Target: DNA-directed RNA polymerase subunit Rpo5.

Target sequence: MKRFAVQDHELVPEHILLTPEEAQQVLMQYGVEARHLPKIHVTDPVAKEIGAKVGDIIKIKRKSPTAKESIFYRLVID

Starting antibody Fv, with heavy (HC) and light (LC) chains each numbered sequentially: VH: QITLKESGPTLVKPTQTLTLTCTFSGFSLSSSYWVASWIRQPPGKALEWLALIDSSDYKFNNPSLKSRLTVTKDTSKNQVVLTMTNMDPVDTATYYCARSYDYSYFEYWGQGTLVTVSS VL: DIQMTQSPSSLSTSVGDRVTITCRASQGIWWALAWYQQKPGKAPKLLIYEADILASGVASRFSGSGSGTDFTFTISSLQPEDVATYFCQQYLFLPWTFGQGTKLEIK

Modelled complex:
């Protein structure tokens, strides 16, 4: 949606496709199941660009305007 | 000038099914990159997130409410609908619909509708 | 589920005072935290997202800080129109959860 892009003259967040082992480590570390992750659709342009498939987990690194790094995870869905 | 408005019954008897409708204005549900949520607030108490549906029809219900919740969308009417079964007096609350751009914070909220569950 | 605990539950202070409200998450959530203002009979209004980014159109006297598990919301100089209940919300993992709220009043 236009709101996010308009108000945040941001750098594109880094999207990292996790290996199955890395994905499992994230789920274990946080004590969550994949279904508890926020979602990204496999048709999303960034998901396509990094070659993500349904069931993959993407790690997103975003820097705030104050250069603070935030980490988010997304489950790729259809 | 996106606005959301909740509509539905204000009084429901115990065991009945509640159906609430959220109507969007200034924004089309046919577009991409939106997540709509239902959130409730019992009088004088904290907000409780209930369920979501996104632009690609993915749905997730708060596990604490088990299978009582169903969320659907009707893009032709620009509406999202919550159905909640087996209502009980403890479910008395103001019910809000809210929208986010993605799986995150809520930028837009409806005004809320108070639903009272009593005999 | 991630539990969000706010402190204090209520606060009474004077116009012009600095107000500080805290929110603690039961596990690390990085910066996935928002603050909302809710006036009686109204829906919540987003003030801050990603812990420290001010939402569009929100007065500069409002600010947020913190990361991980401990977060702070500050009003630098309390105004009469700031009388409200304030809530934090985490959005790192589903289900989304809210703090129980802090009711702010003027003496």
């Amino acid at each position: 949606m236009k709101r996010f892009a308009v108000q945040d003259h941001e750098l594109v967040p880094e999207h990292i496709l996790l290996t199955p082992e890395e994905a499992q480590q994230v789920l274990m570390q946080y004590g969550v199941e994949a279904r508890h992750l926020p979602k990204i659709h496999v048709t999303d342009p960034v998901a396509k660009e990094i070659g993500a498939k349904v069931g993959d987990i993407i790690k997103i690194k975003r820097k705030s305007p104050t250069a603070k790094e935030s980490i988010f995870y997304r489950l790729v869905i259809d | 000038q996106i606005t959301l408005k909740e509509s539905g019954p204000t009084l429901v008897k115990p065991t009945q099914t509640l159906t609430l409708t959220c109507t969007f204005s200034g924004f089309s549900l046919s577009s991409s990159y939106w997540v709509a949520s239902w959130i409730r607030q019992p009088p004088g108490k904290a907000l409780e997130w209930l369920a979501l549906i996104d632009s690609s029809d993915y749905k997730f219900n708060n596990p604490s409410l088990k299978s009582r919740l169903t969320v659907t969308k009707d893009t032709s009417k620009n509406q999202v609908v919550l159905t909640m079964t087996n209502m009980d007096p403890v479910d008395t609350a103001t019910y809000y619909c809210a929208r986010s751009y993605d799986y995150s914070y809520f930028e837009y909220w409806g005004q809320g509708t108070l639903v009272t569950v009593s005999s | 589920d991630i539990q969000m605990t706010q402190s204090p539950s209520s606060l009474s202070t004077s116009v012009g005072d600095r107000v500080t409200i805290t929110c603690r998450a039961s596990q690390g959530i990085w910066w996935a935290l928002a603050w909302y203002q809710q006036k009686p009979g109204k829906a919540p209004k987003l003030l801050i997202y990603e812990a420290d980014i001010l939402a569009s159109g929100v007065a500069s006297r409002f600010s947020g800080s913190g990361s991980g598990t401990d977060f702070t919301f500050t009003i630098s100089s309390l105004q009469p129109e700031d009388v409200a209940t304030y809530f934090c919300q985490q959005y790192l993992f589903l289900p989304w959860t809210f703090g129980q709220g802090t009711k702010l009043e003027i003496k």

All structures and binding effects described here were predicted by computation, and none was measured in a laboratory.

## Round 1: LC L92->F

LC L92->F, in CDR-L3, was predicted to outperform the starting design. Leucine had rested against target F72, whereas phenylalanine lay against target Y30 and Y73, suggesting that a broad ring suited this aromatic patch better. Elsewhere, HC D102 gained a salt bridge to target R3, and HC Y101 lost contact with target F4. This variant became the working design.

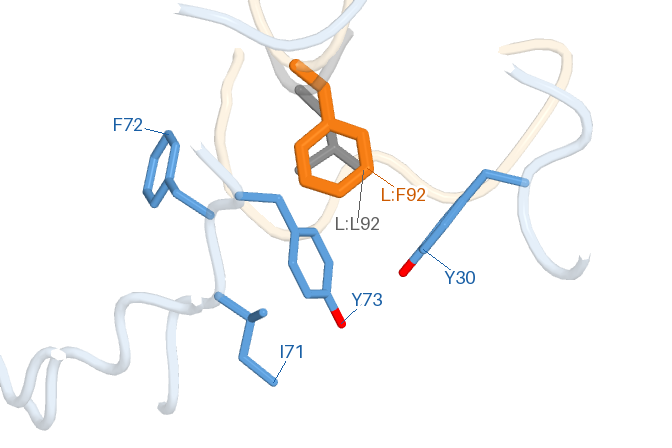
LC L92->F, with the old side chain in gray, the new one in orange, and target Y30, I71, F72 and Y73 in blue. In every panel, a dashed line is a polar contact in that particular model; some don't hold up in repeat predictions, and the text doesn't count them.

## Round 2: LC F93->S

The LC F93->S variant was modelled as far less able to bind than the working design. This CDR-L3 phenylalanine had covered a hydrophobic patch formed by target Y30, V32 and L37. With serine, no reliable bound arrangement emerged, so its contacts could not be described. A small polar side chain probably could not replace the buried surface of the ring. Phenylalanine was retained.

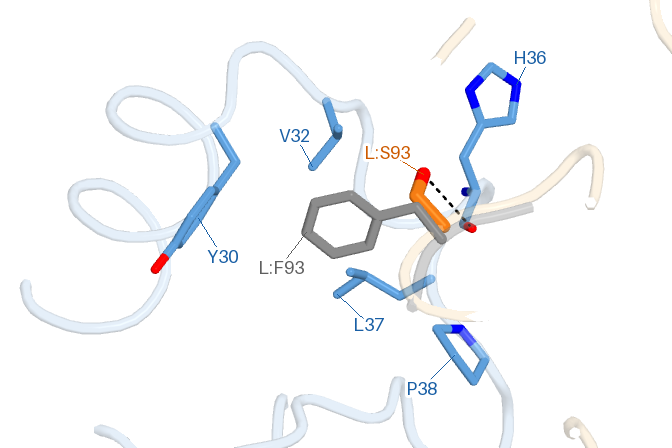
LC F93->S beside target Y30, V32, H36, L37 and P38.

## Round 3: HC D102->G

With HC D102->G introduced in CDR-H3, predicted affinity fell. The aspartate had leaned on target R3 and formed salt bridges with target R3 and R74, while glycine made no lasting contact. A backbone hydrogen bond between LC E50 and target K68 also disappeared. Removing a negative charge from beside the arginines was the likely cost, and aspartate stayed.

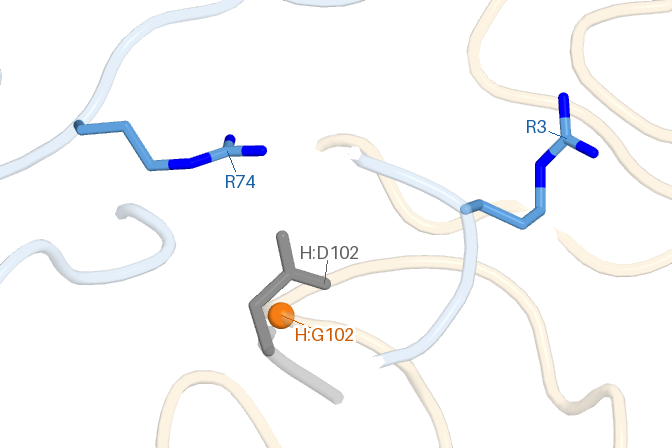
HC D102->G with target R3 and R74.

## Round 4: LC Y49->G

The framework substitution LC Y49->G gave a binder computed to be looser than the working design. Neither residue held a steady contact with the target, but the surroundings shifted. LC W31 left target K68 and E69, LC W31 and F92 picked up target F72, and the backbone hydrogen bond between LC E50 and target K68 was lost. The tyrosine may have braced the neighboring loops, and it was kept.

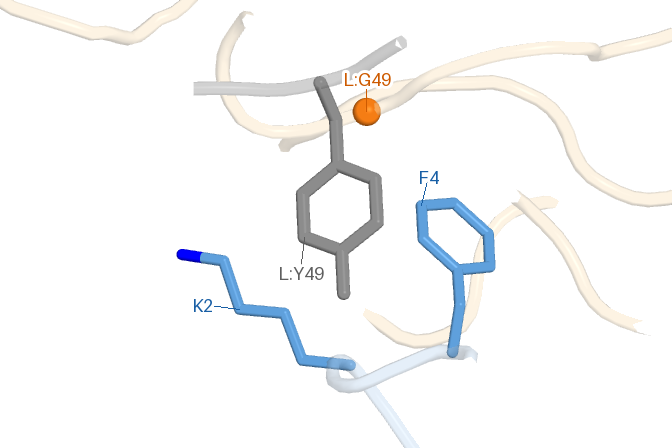
LC Y49->G with target K2 and F4.

## Round 5: HC S56->K

HC S56->K, in CDR-H2, was expected to raise affinity. Lysine preserved the packing that serine had made against target H41 and added a hydrogen bond to target T43. Its length plausibly let it lie along the histidine while reaching a polar partner beyond the range of serine. The substitution joined LC L92->F in the working design.

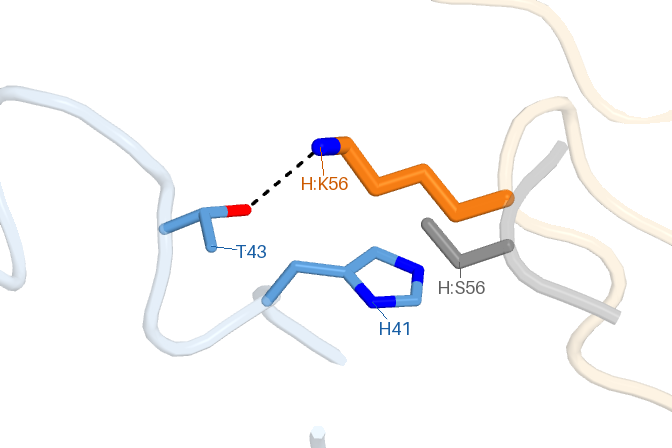
HC S56->K beside target H41 and T43.

## Round 6: LC F93->Q

When LC F93->Q was applied, predicted binding went down sharply. Phenylalanine had sat against target Y30, V32 and L37, and the glutamine variant could not be placed on the target with confidence. Glutamine is longer than serine yet also fared badly, which suggested that this patch needed a hydrophobic surface as well as reach. The substitution was dropped.

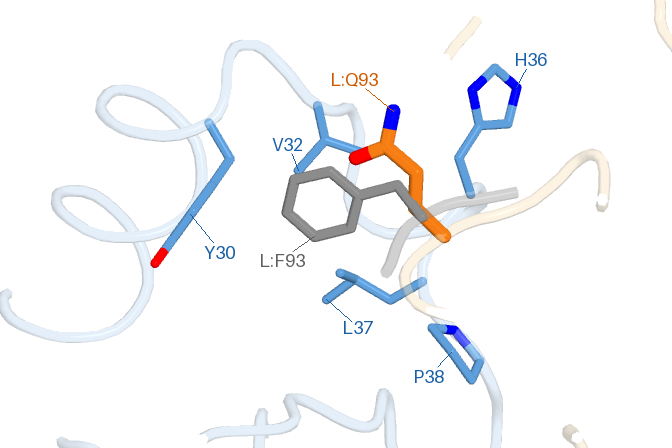
LC F93->Q with target Y30, V32, H36, L37 and P38.

## Round 7: HC Y33->W

HC Y33->W, in CDR-H1, was predicted to roughly match the working design. Tyrosine had only grazed target D44 and P45, and tryptophan found no stable contact. The position appeared too peripheral for a larger ring to add useful packing, so tyrosine remained.

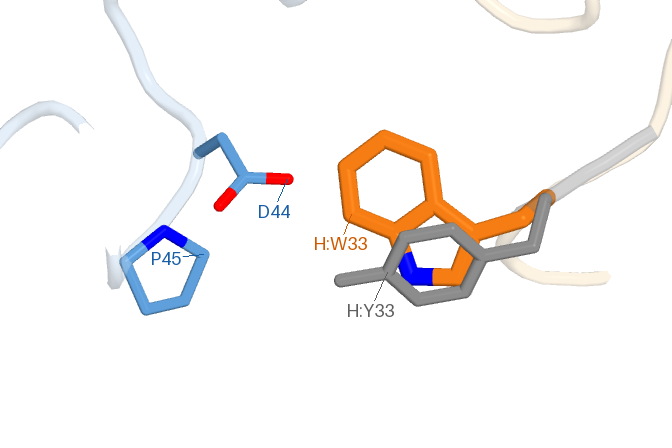
HC Y33->W near target D44 and P45.

## Round 8: LC D52->T

The LC D52->T variant was modelled as about equally able to bind. Aspartate in CDR-L2 had formed a salt bridge with target K68, whereas threonine had no consistent partner, and the backbone hydrogen bond between LC E50 and target K68 went too. These interactions seemed to contribute little, perhaps because water competed well for the lysine. The working design kept aspartate.

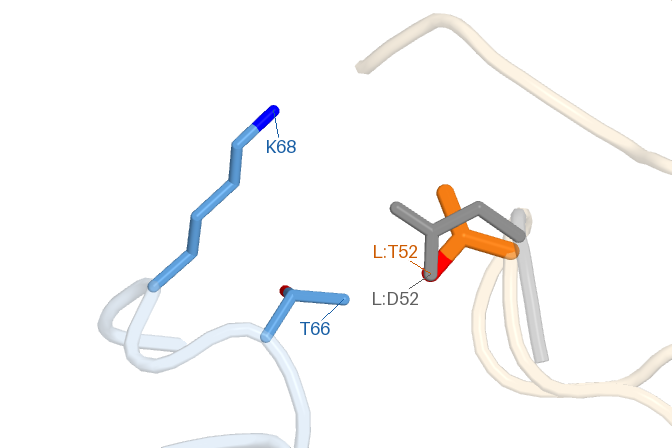
LC D52->T with target T66 and K68.

## Round 9: LC W31->G

With LC W31->G introduced in CDR-L1, computed affinity rose. Tryptophan had lain across target K68, E69 and S70, while glycine only brushed target S70 and F72. Target K68 also lost its salt bridge with LC D52 and its backbone hydrogen bond with LC E50.

These losses did not explain the gain. Possibly the bulky ring had fitted poorly against this polar stretch, or glycine let the loop relax. The substitution was carried forward alongside LC L92->F and HC S56->K.

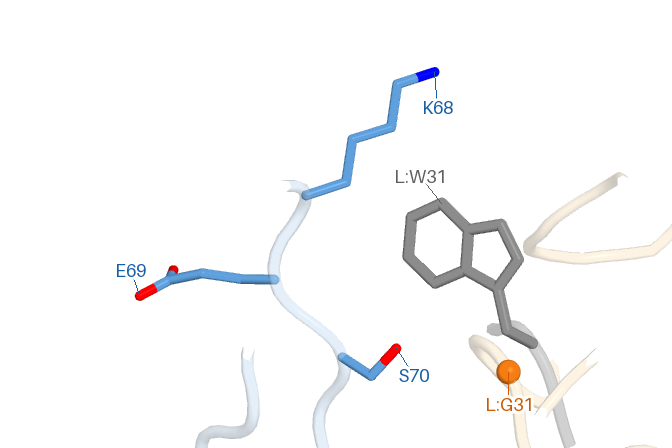
LC W31->G beside target K68, E69 and S70.

## Round 10: LC L94->S

LC L94->S, in CDR-L3, gave a binder predicted to be much looser than the working design. Leucine had packed against target H36, with a hydrogen bond joining their backbones. Serine preserved that bond and added its own to the backbone of target H36, but gave up the packing. The polar interaction apparently could not make up for the lost nonpolar contact, and leucine stayed.

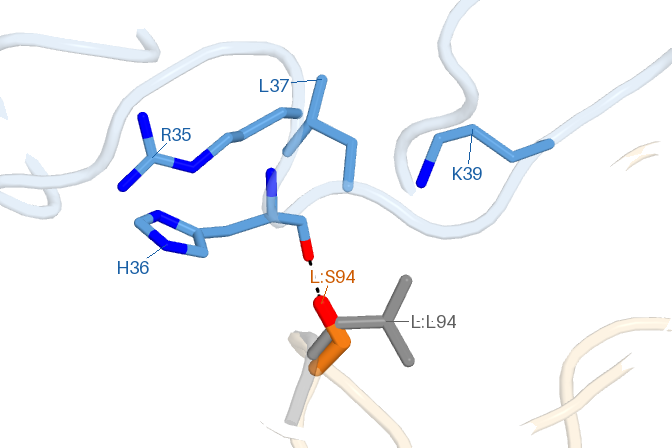
LC L94->S with target R35, H36, L37 and K39.

## Round 11: LC G28->I

LC G28->I, in CDR-L1, was expected to leave affinity essentially intact. Glycine had scarcely reached target Y30, and isoleucine settled against it. The added contact may have offered little because LC F92 and F93 already engaged that tyrosine. The substitution was not adopted.

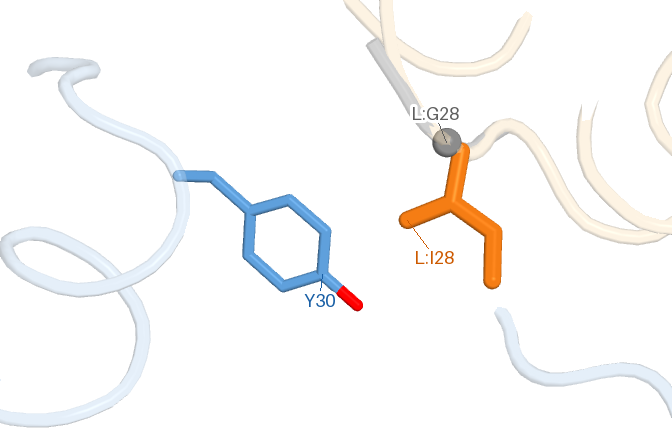
LC G28->I beside target Y30.

## Round 12: HC F60->Q

When HC F60->Q was applied in CDR-H2, predicted binding stayed about flat. Phenylalanine had skimmed target R35 and H36, while glutamine formed hydrogen bonds to target K39 and the backbone of target R35. LC F92 also gained contact with target F72, and LC F93 with target H36. The new bonds perhaps only repaid the cost of stripping water from the polar groups. Phenylalanine was kept.

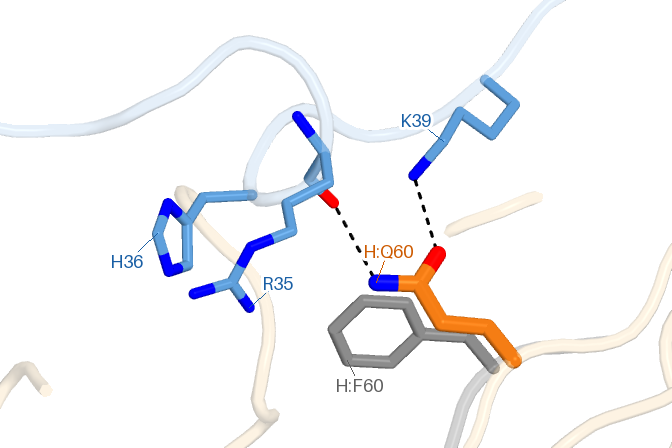
HC F60->Q with target R35, H36 and K39.

## Round 13: LC L94->P

LC L94->P was predicted to underperform the working design by a wide margin. Proline rested on target L37 and P38, losing both the packing and the backbone hydrogen bond that leucine had made with target H36. Elsewhere, HC Y58 gained a hydrogen bond to target K39, LC F93 met target P38, and LC W30 left target E69.

Proline has no backbone amide hydrogen to donate and restricts loop shape, so it probably disrupted the hold on target H36. Leucine was retained.

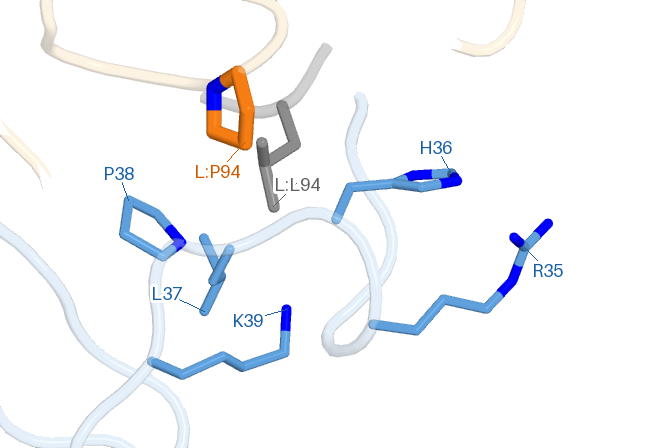
LC L94->P with target R35, H36, L37, P38 and K39.

## Round 14: LC L94->A

The LC L94->A variant was modelled as less able to bind. Like leucine, alanine kept both the backbone hydrogen bond and the packing with target H36, which may explain why its penalty was milder than those of serine and proline. Its methyl group presumably covered less of the histidine than leucine did. The working design was unchanged.

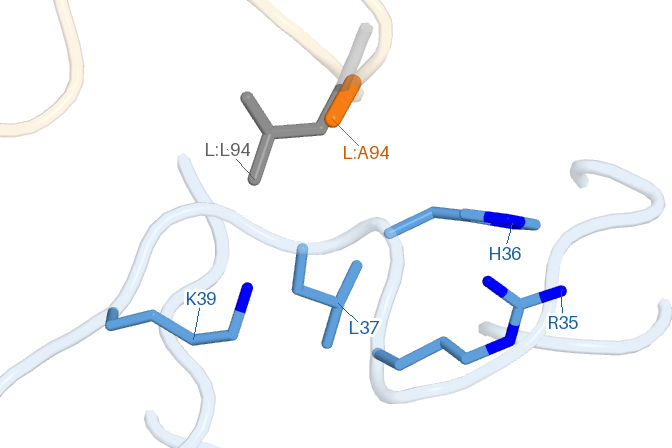
LC L94->A beside target R35, H36, L37 and K39.

## Round 15: LC Y49->M

With LC Y49->M introduced, predicted affinity held roughly steady. Neither side chain made a persistent target contact from this framework position. Together with the decline for glycine in round 4, this suggested a supporting role that needed bulk but not an aromatic ring. Tyrosine stayed.

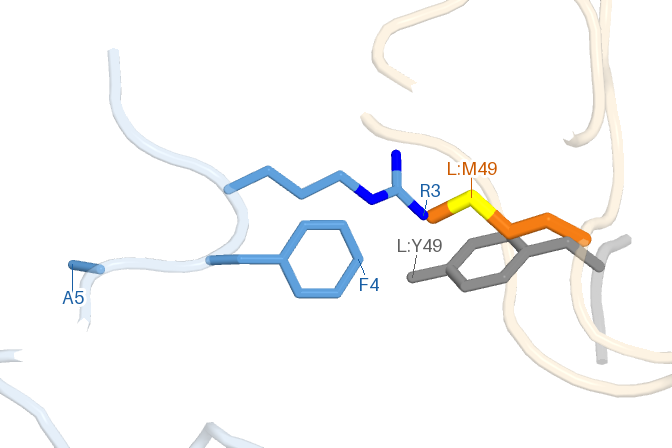
LC Y49->M with target R3, F4 and A5.

## Round 16: HC Y101->Q

HC Y101->Q, in CDR-H3, gave a binder computed to be about on par with the working design. Tyrosine had made only glancing contact with target K2, and glutamine held none reliably, so there was apparently little to lose. The substitution was not carried forward.

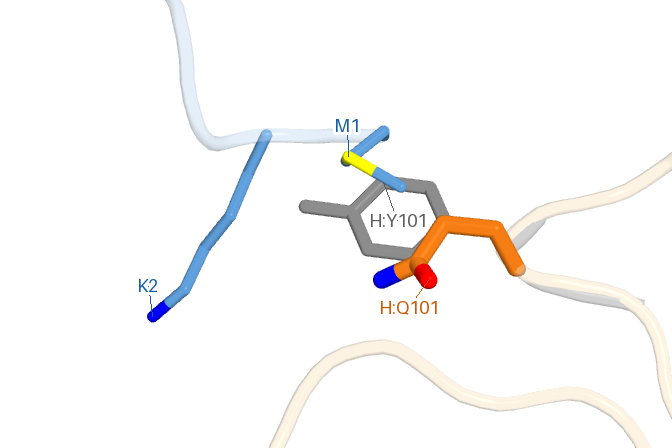
HC Y101->Q near target M1 and K2.

## The resulting design

The best design combined LC L92->F + HC S56->K + LC W31->G. It was predicted to bind far better than the starting design, and its interface was modelled with confidence.

Final sequence: VH: QITLKESGPTLVKPTQTLTLTCTFSGFSLSSSYWVASWIRQPPGKALEWLALIDSKDYKFNNPSLKSRLTVTKDTSKNQVVLTMTNMDPVDTATYYCARSYDYSYFEYWGQGTLVTVSS VL: DIQMTQSPSSLSTSVGDRVTITCRASQGIWGALAWYQQKPGKAPKLLIYEADILASGVASRFSGSGSGTDFTFTISSLQPEDVATYFCQQYFFLPWTFGQGTKLEIK

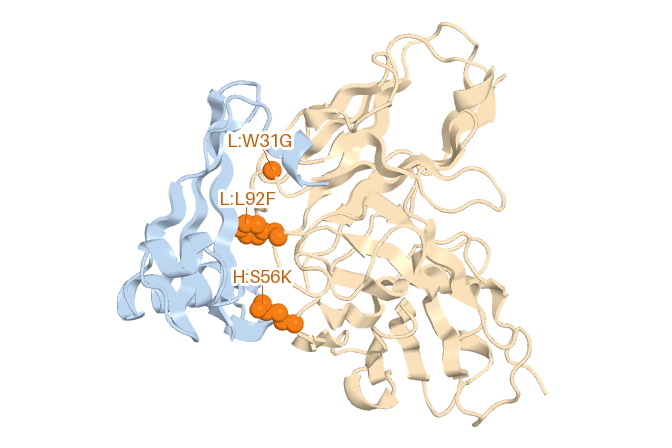
The whole final complex, with the target in pale blue, the binder in pale orange, and side chains that differ from the start as orange spheres.

## What the predictions favored

The predictions favored a hydrophobic CDR-L3 above all. LC 92 did better with an aromatic ring against target Y30 and Y73. LC 93 called for a large nonpolar side chain, here phenylalanine, over target Y30, V32 and L37. LC 94 did best with leucine, which paired packing on target H36 with a backbone hydrogen bond.

On the heavy chain, they favored an acidic residue at HC 102, which paired with target R74 in the final model, and a long hydrogen bond donor at HC 56, against target H41 and T43. On the light chain, glycine was preferred to tryptophan at LC 31, while LC 49 appeared to need bulk.

Other contacts completed the modelled interface, although no substitution tested them. HC D54 bonded to target H41, HC Y58 lay against target K39 and I77, and HC Y103 and LC W96 met target P38. LC W30 bonded to target Y30 and covered target E69 to I71, LC A32 touched target F72, LC E50 paired with target R62, and LC I53 rested on target P65.

The predictions argued against polar residues at LC 93, small residues or proline at LC 94, and glycine at HC 102 or LC 49. The substitutions tried at HC 33, HC 60, HC 101, LC 28 and LC 52 made little difference, even where they added contacts. Predicted affinity depended most on preserving the fit of LC F93 and L94 against the target surface from Y30 to L37.